# Side-chain swaps in a minibinder against a DUF424 protein

A site made largely of β-strands poses a mixed chemical problem: its backbone groups need hydrogen-bond partners, its hydrophobic side chains need cover, and the charges among them need compatible neighbours. The target here was a DUF424 domain-containing protein from Candidatus Woesearchaeota, and the binder was a 70-residue miniprotein. All structures and binding outcomes below were computed, and none was measured.

Target sequence: MIAKQHKTENGTVLAVVDEKLAGKKFEEGRLQLDLSADFYNGEKVSEEELLQLMKSAYIINITGKKSVEIAIRNNFIEKDAIIVIAGIPHAQCVILRSESFYTRRL

Starting binder: MRVEFELGGVKVILEKREDTDEWDFYYTDDDDEFYAVVSTKEAKIIAKSFGQAMRKEDKEKLEEFLKKLQ

The predicted pose of the binder on its target:
């Protein structure tokens, strides 16, 4: 998996993409998915390294079957947050850290 | 200056405050809402993140928004 940390004043925005999808662009109907942007141009990481990065992120942007399955399996994102574009699963979410991973904010 | 993204039940608004380097960042999904004040630098990162998967017509709006922040 390829991951890039974007550090900000409020926390880290984490970009994650499957290796075989990195650098590619996809379109389906009126939707597009652009994985060629510098936003995703990070470094190869192991599953263990990815999990550590997700623990410190306040926004996760994640694309690809492998990467998304890891995030779901470890309870960083929920299945109903996933959208599919050209057969590729993608999700983005804000991670609330004040309590638990499932912190509700209304 | 304001930009809005909506896709897959997620809505994001970035709205610049007058005469400051501060932005109101609003995030909503089906279950949760989140709000923060962010700098222009952080607002650009947020816009790039949420703008990677969007309707084709919204891509032009994002590019125009990012141009204005250069």
């Amino acid at each position: 998996m390829i991951a890039k940390q974007h550090k900000t004043e409020n926390g880290t925005v984490l970009a994650v993409v499957d290796e075989k999808l990195a650098g590619k662009k996809f379109e389906e109907g009126r939707l597009q998915l652009d994985l060629s942007a510098d936003f995703y141009n990070g470094e190869k990481v192991s599953e263990e390294e990815l999990l550590q990065l997700m623990k410190s992120a306040y926004i996760i942007n994640i694309t690809g079957k492998k990467s998304v399955e890891i995030a779901i399996r470890n309870n960083f994102i929920e299945k109903d947050a996933i959208i599919v574009i050209a057969g590729i699963p993608h999700a983005q979410c804000v991670i609330l850290r004040s309590e638990s991973f499932y912190t509700r904010r209304l | 200056m304001r930009v809005e993204f909506e896709l897959g039940g997620v809505k994001v608004i970035l709205e610049k405050r007058e005469d400051t380097d501060e932005w109101d960042f609003y995030y909503t999904d089906d279950d949760d809402e989140f709000y923060a004040v962010v700098s222009t630098k952080e607002a650009k990162i947020i816009a790039k993140s949420f703008g990677q998967a969007m309707r084709k017509e919204d891509k032009e709006k994002l590019e125009e928004f990012l141009k204005k922040l250069q």

In the starting model, the binder's first helix lay against target H6, V13, F39 and I59, and the following segment paired with the backbone of target R30, Q32 and D34. Each candidate was made from the best design so far and compared with it.

## L7A, F25L and E33L

Versus the starting design, this candidate was predicted to bind far worse. Shortening binder L7 and F25 removed their contacts with target I83 and I59. L33 met target L106 and paired with the R104 backbone, and its neighbours also gained contacts, but these apparently could not offset the lost hydrophobic cover.

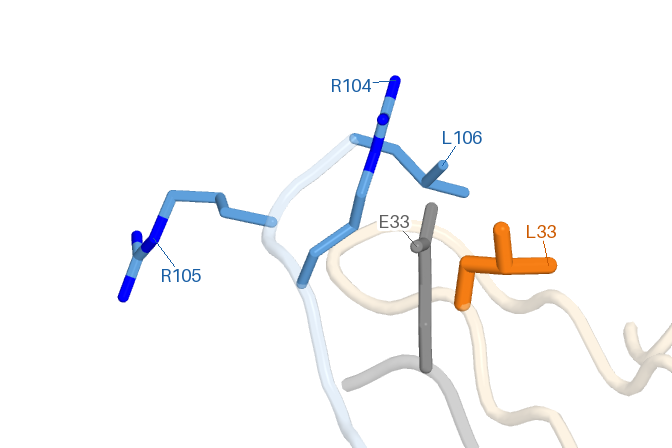
E33L beside target R104, R105 and L106, with the old side chain gray, the new one orange and target residues blue. In every panel, a dashed line is a polar contact in that particular model; a bond that most other predictions lack is treated as absent in the text.

## V37I and E42L

This variant was a weaker binder in the model. Binder E42 had hydrogen-bonded to target T8, N10 and Y58; leucine still touched T8 and N10 but had no polar group to offer. Position 37 also lost its backbone bond to target N10, so either swap could have contributed.

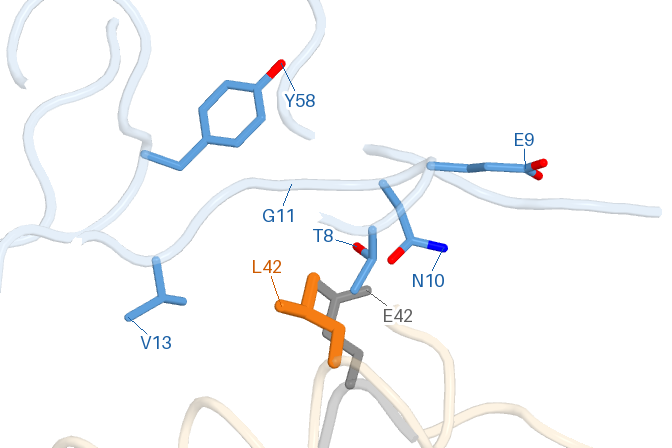
E42L among target T8, E9, N10 and Y58.

## Q52S and M54I

Of the starting design and this variant, the better predicted binder was the variant, by a wide margin. Binder Q52 had rested against target F39 and Y40. Serine kept the backbone pairing with target D34 and added hydrogen bonds to Y40 and N61, suggesting that a short hydroxyl suited this spot. I54, a residue that favors strands, preserved the pairing with target Q32. Both swaps were carried forward, their separate effects unknown.

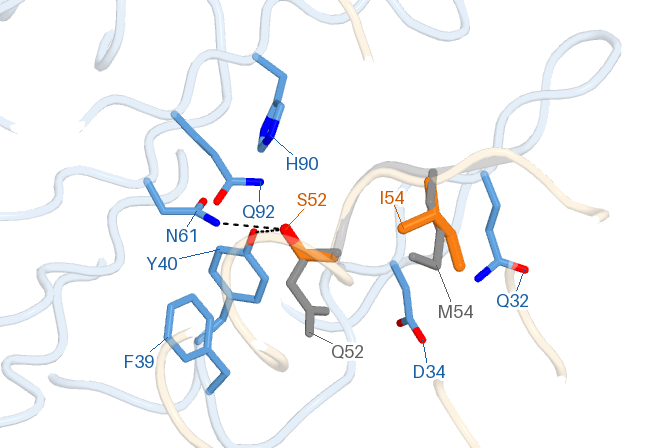
Q52S and M54I with target Q32, D34, F39, Y40 and N61.

## Y35V and K56D

Computationally, the binder carrying these swaps compared unfavorably with the best design so far. Binder K56 had formed a salt bridge with target E27 and a hydrogen bond to the G29 backbone. Aspartate, shorter and oppositely charged, lost both and bonded to target Q32 instead, a plausible cause of the decline. V35 gained contact with target V94.

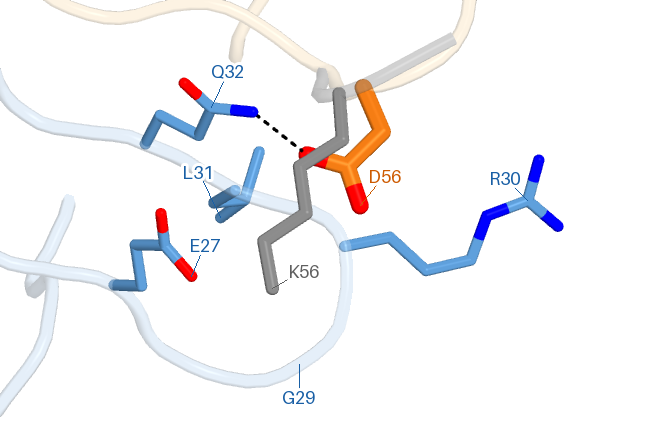
K56D near target E27, G29, R30 and Q32.

## E22K and R55A

Versus the best design so far, this pair was expected to bind about equally well. R55A removed a positive charge near target R30, but alanine only grazed R30 and L31. E22K gave up a hydrogen bond to the target L106 backbone. The effects may have been small or may have cancelled, and neither swap was kept.

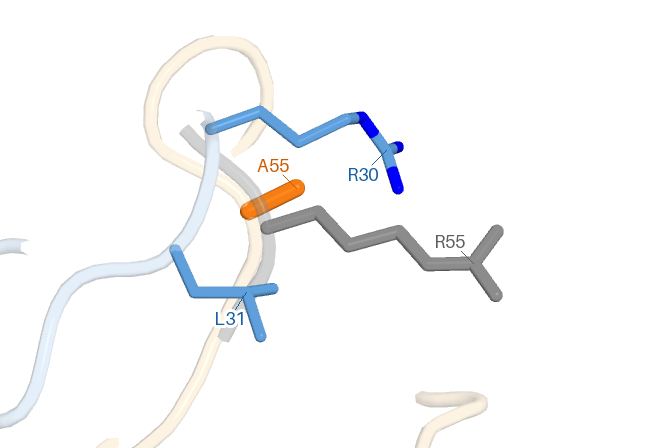
R55A beside target R30 and L31.

## F34L and S49E

This variant was a much weaker predicted binder. The hydroxyl of binder S49 had bonded to target N61 and Q92. Glutamate lost the side-chain bond to Q92 and pushed a larger, charged group against target F39 and I59, probably a poor setting for it. L34 also lost contact with target Y58 and F101.

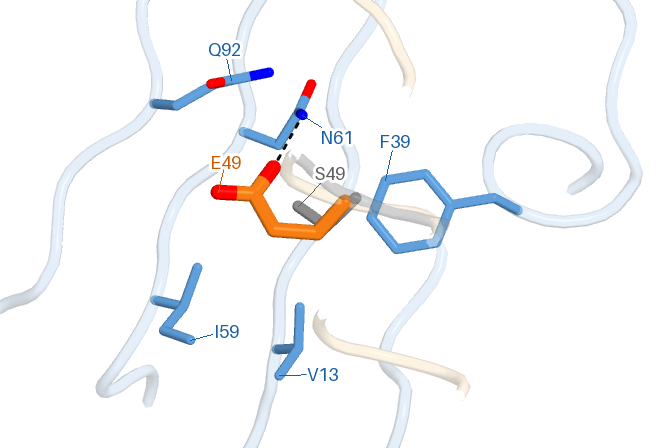
S49E among target F39, I59, N61 and Q92.

## F34Y, Y35D and A53V

Between this variant and the best design so far, the model favored neither. Binder Y34 retained contact with target Y58, V94 and L96, while D35 gave up only a glancing touch on target Y102. V53 extended alanine's contact with target H90 to L33 and I85, without net benefit.

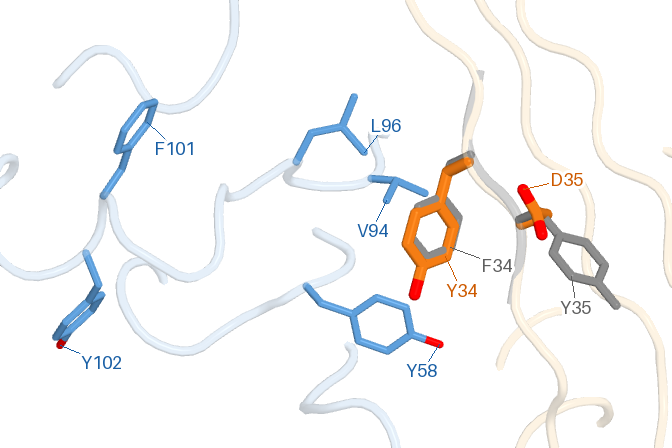
F34Y and Y35D near target Y58, V94, L96 and Y102.

## Y27L, I46E and K59A

Computationally, this candidate fared far worse, and it could not be placed reliably on the target. The swaps removed the binder ring that covered target C93 and V94, introduced a charge near target Y58 and I59, and deleted the side chain bonded to target Q32. With no dependable structure, the loss could not be traced to any one.

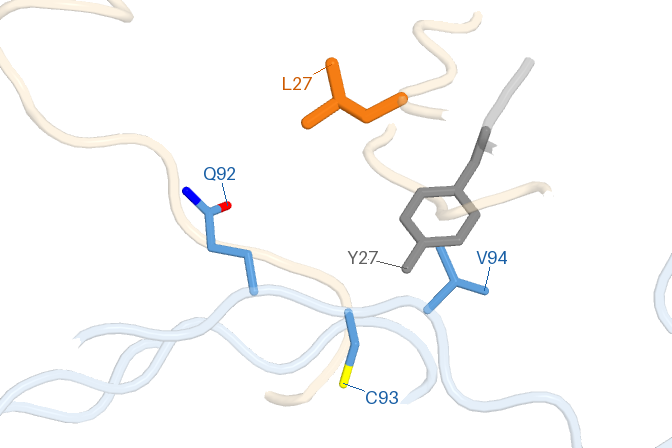
Y27L laid onto the earlier design's pose, beside target Q92, C93 and V94.

## E42R and A53I

Versus the best design so far, this pair was predicted to bind far worse. Binder R42 gained a salt bridge with target E9 and still bonded to Y58, but lost the hydrogen bonds to T8 and N10. Those bonds may have mattered more than charge pairing. I53 reached target I85 as well as H90, and its bulk may also have carried a cost.

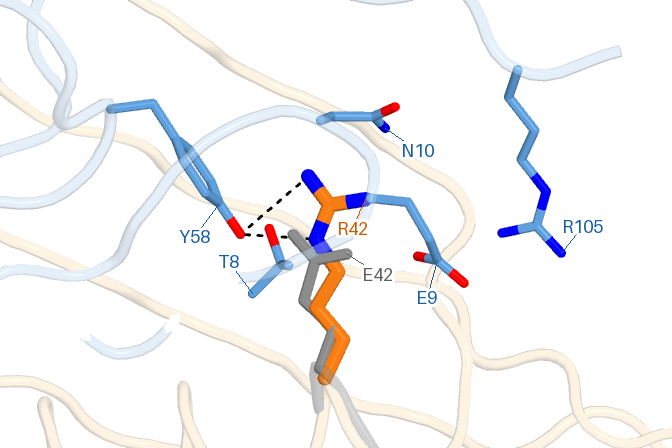
E42R with target T8, E9, N10 and Y58.

## R17E, I45Y and S52Y

This variant was a far weaker binder in the model. Binder Y52 lay against target A37, F39 and Y40 but lost all of serine's hydrogen bonds, including the backbone pairing with D34. Binder S49 also lost its side-chain bonds to target N61 and Q92, suggesting that the ring crowded the site. Y45 kept isoleucine's partners, target H6 and V13, and position 17 made no lasting contact.

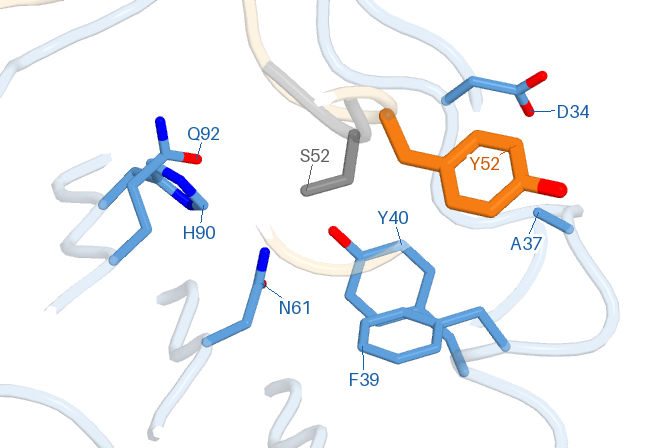
S52Y among target D34, A37, F39, Y40 and N61.

## F34L and A53T

Of the two designs, the better predicted binder was the best design so far. Binder L34 again lost target Y58, and binder Y27 lost target C93. T53 added hydrogen bonds to target H90 and Q92, and the binder's fourth strand gained bonds to the target's C-terminal segment. With both gains and losses, the contacts did not clearly explain the result.

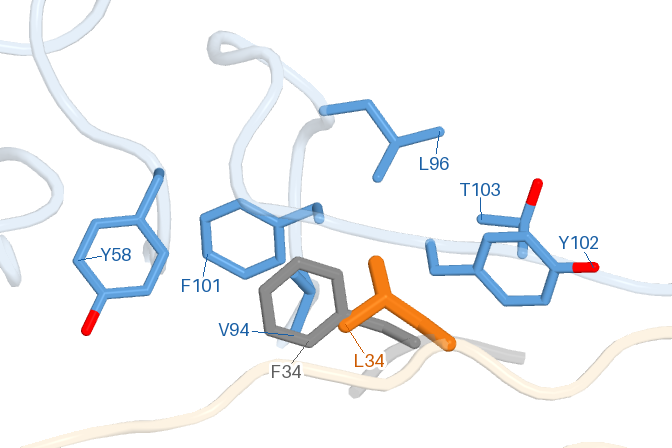
F34L near target Y58, V94, L96, F101 and T103.

## E42Q and K56N

Computationally, the binder carrying these amides bound much less favorably. Q42 still bonded to target T8 and N10 but no longer to Y58. N56 kept the bond to the target G29 backbone but lost the E27 salt bridge and the contact with L31. Neutral polar groups seemed unable to replace at least one of these charged side chains.

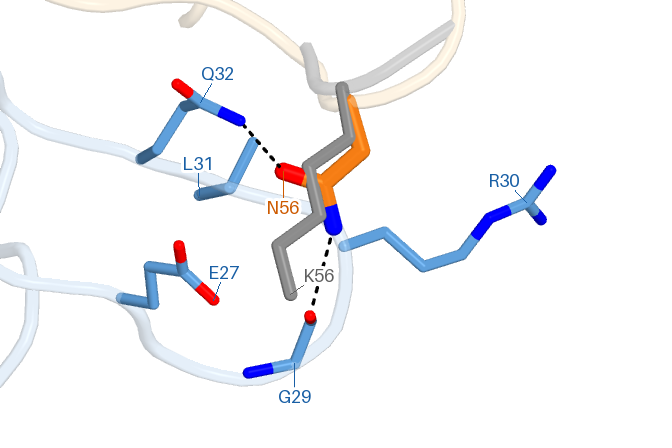
K56N beside target E27, G29, R30 and L31.

## V37I, K48E and K61Q

Versus the best design so far, this candidate was expected to bind about as well. Binder I37 kept the backbone bond to target N10, E48 touched target F39 as lysine had, and position 61 stayed out of contact. This tolerance of V37I pointed to E42L as the likelier cause of the earlier loss.

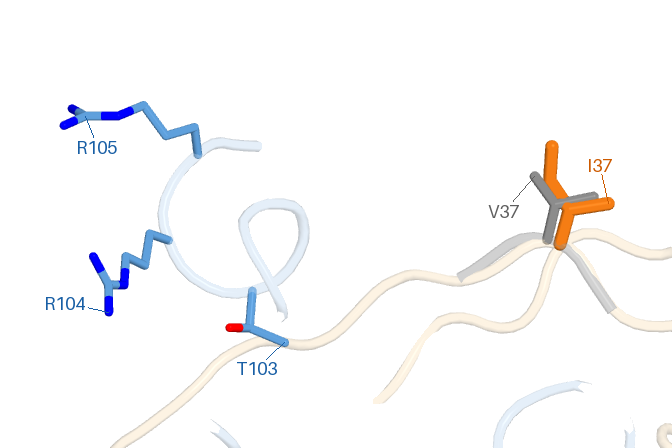
V37I with target T103, R104 and R105.

## R17W and F50Y

This variant was an equivalent binder in the model. Binder Y50 kept the contact and backbone bond with target Q92, although it no longer touched I59, and its hydroxyl found no target partner. W17 made no persistent contact with the target.

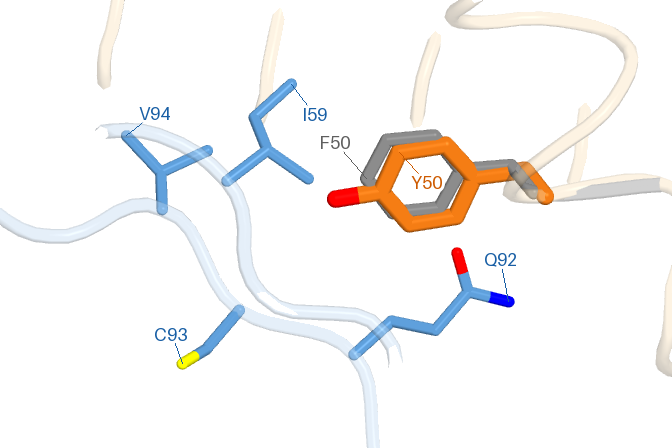
F50Y beside target I59 and Q92.

## V10I and R55L

Of this variant and the best design so far, the better predicted binder was the variant. Binder L55 replaced a charge close to target R30 with hydrophobic contact against R30 and L31. Since the candidate with alanine here had brought no gain, the added contact probably mattered beyond removing the repulsion. I10 only brushed target Q92, as valine had, though its contribution was not tested separately. Both swaps were carried forward.

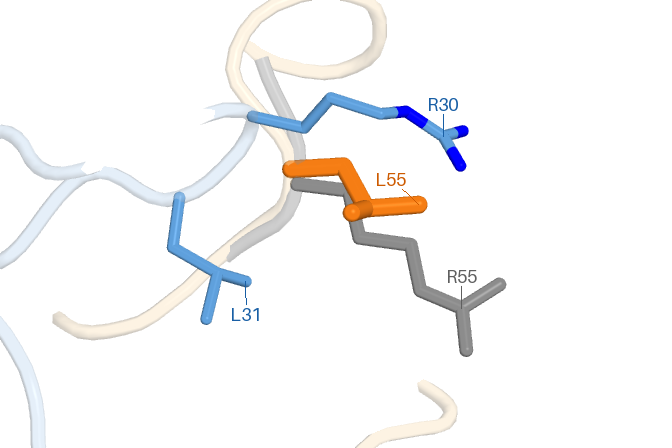
R55L against target R30 and L31.

## D30K, D31Y and D32Q

Computationally, the binder carrying these swaps compared favorably with the best design so far. Binder D31 had sat near the like charge of target E78. Tyrosine lay against target E78 and D80, hydrogen-bonded to D80 and paired with the L106 backbone. Q32 of the binder bonded to the target V94 backbone, while K30 made only marginal contact. Clearing acids from beside an acidic patch plausibly helped, and all three swaps were kept.

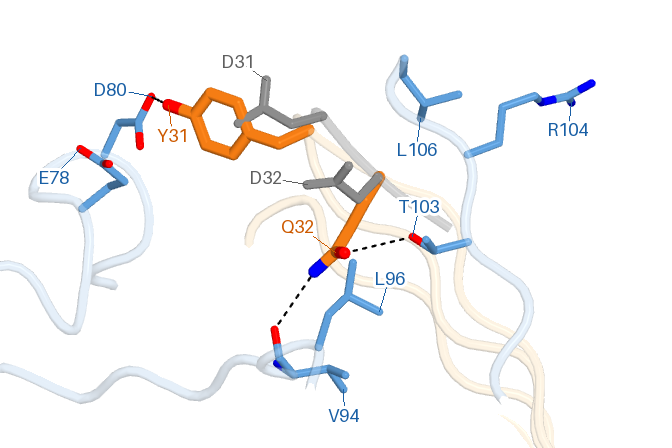
D31Y and D32Q near target E78, D80, V94 and L106.

## F34V and K41D

Versus the best design so far, this pair was predicted to bind about equally well. Binder V34 lost target Y58 but kept V94, L96 and F101, and position 41 made no lasting contact. A ring at 34 was therefore apparently dispensable in this background, and losing Y58 was unlikely to explain the F34L candidates by itself.

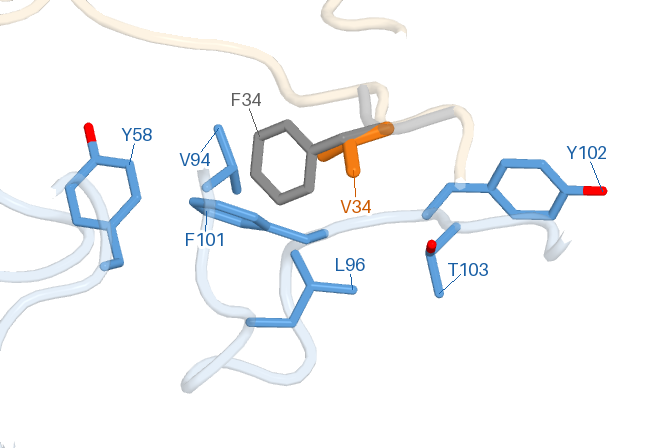
F34V near target Y58, V94, L96 and F101.

## V3L and Y26W

This variant was a comparable binder in the model. Neither position held a steady contact with the target before or after, consistent with the unchanged outcome.

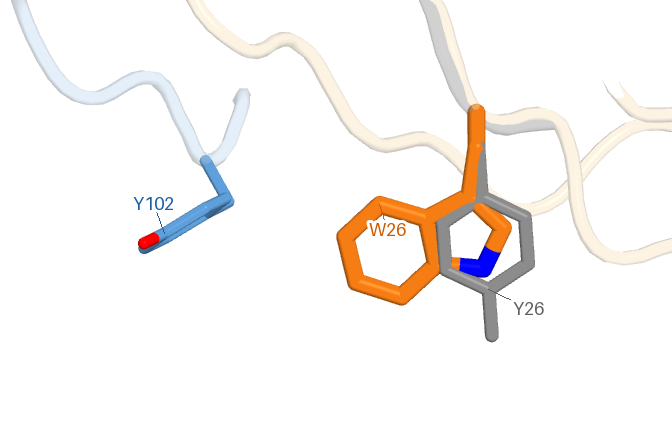
Y26W with target Y102.

## The resulting design

The best design overall carried V10I, D30K, D31Y, D32Q, Q52S, M54I and R55L. It was predicted to bind far better than the start, with a confidently modelled interface.

Final binder: MRVEFELGGIKVILEKREDTDEWDFYYTDKYQEFYAVVSTKEAKIIAKSFGSAILKEDKEKLEEFLKKLQ

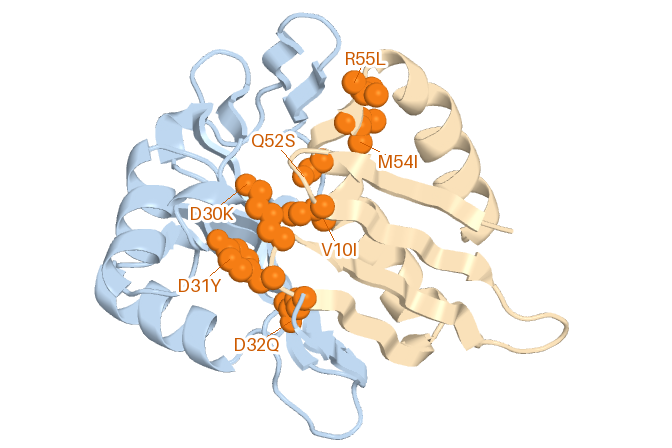
The final complex, with the target pale blue, the binder pale orange and side chains that differ from the start as orange spheres.

## What this target wants from a binder

Because swaps always came in groups, each preference is an inference. The predictions favored small hydroxyl side chains at binder positions 49 and 52, bonding to target N61, Q92 and Y40. They favored glutamate at 42 for target T8, N10 and Y58, and lysine at 56 for target E27. Backbone pairing from binder 52, 54 and 56 to target D34, Q32 and R30 ran alongside these polar contacts.

Elsewhere the models favored large hydrophobic or aromatic side chains: binder L7 on target I83, F25 on I59, Y27 on C93 and V94, and L55 on R30 and L31. A neutral hydrogen-bond donor such as tyrosine suited binder position 31, beside target E78 and D80. Position 34 accepted phenylalanine, tyrosine or valine over target V94 and L96, although both leucine candidates fell behind.

The predictions argued against bulk at binder 49 or 52, replacing E42 or K56, shrinking L7, F25 or Y27, and clustering acids at 30 to 32. New contacts were no guarantee of predicted gain when established ones were lost along the way.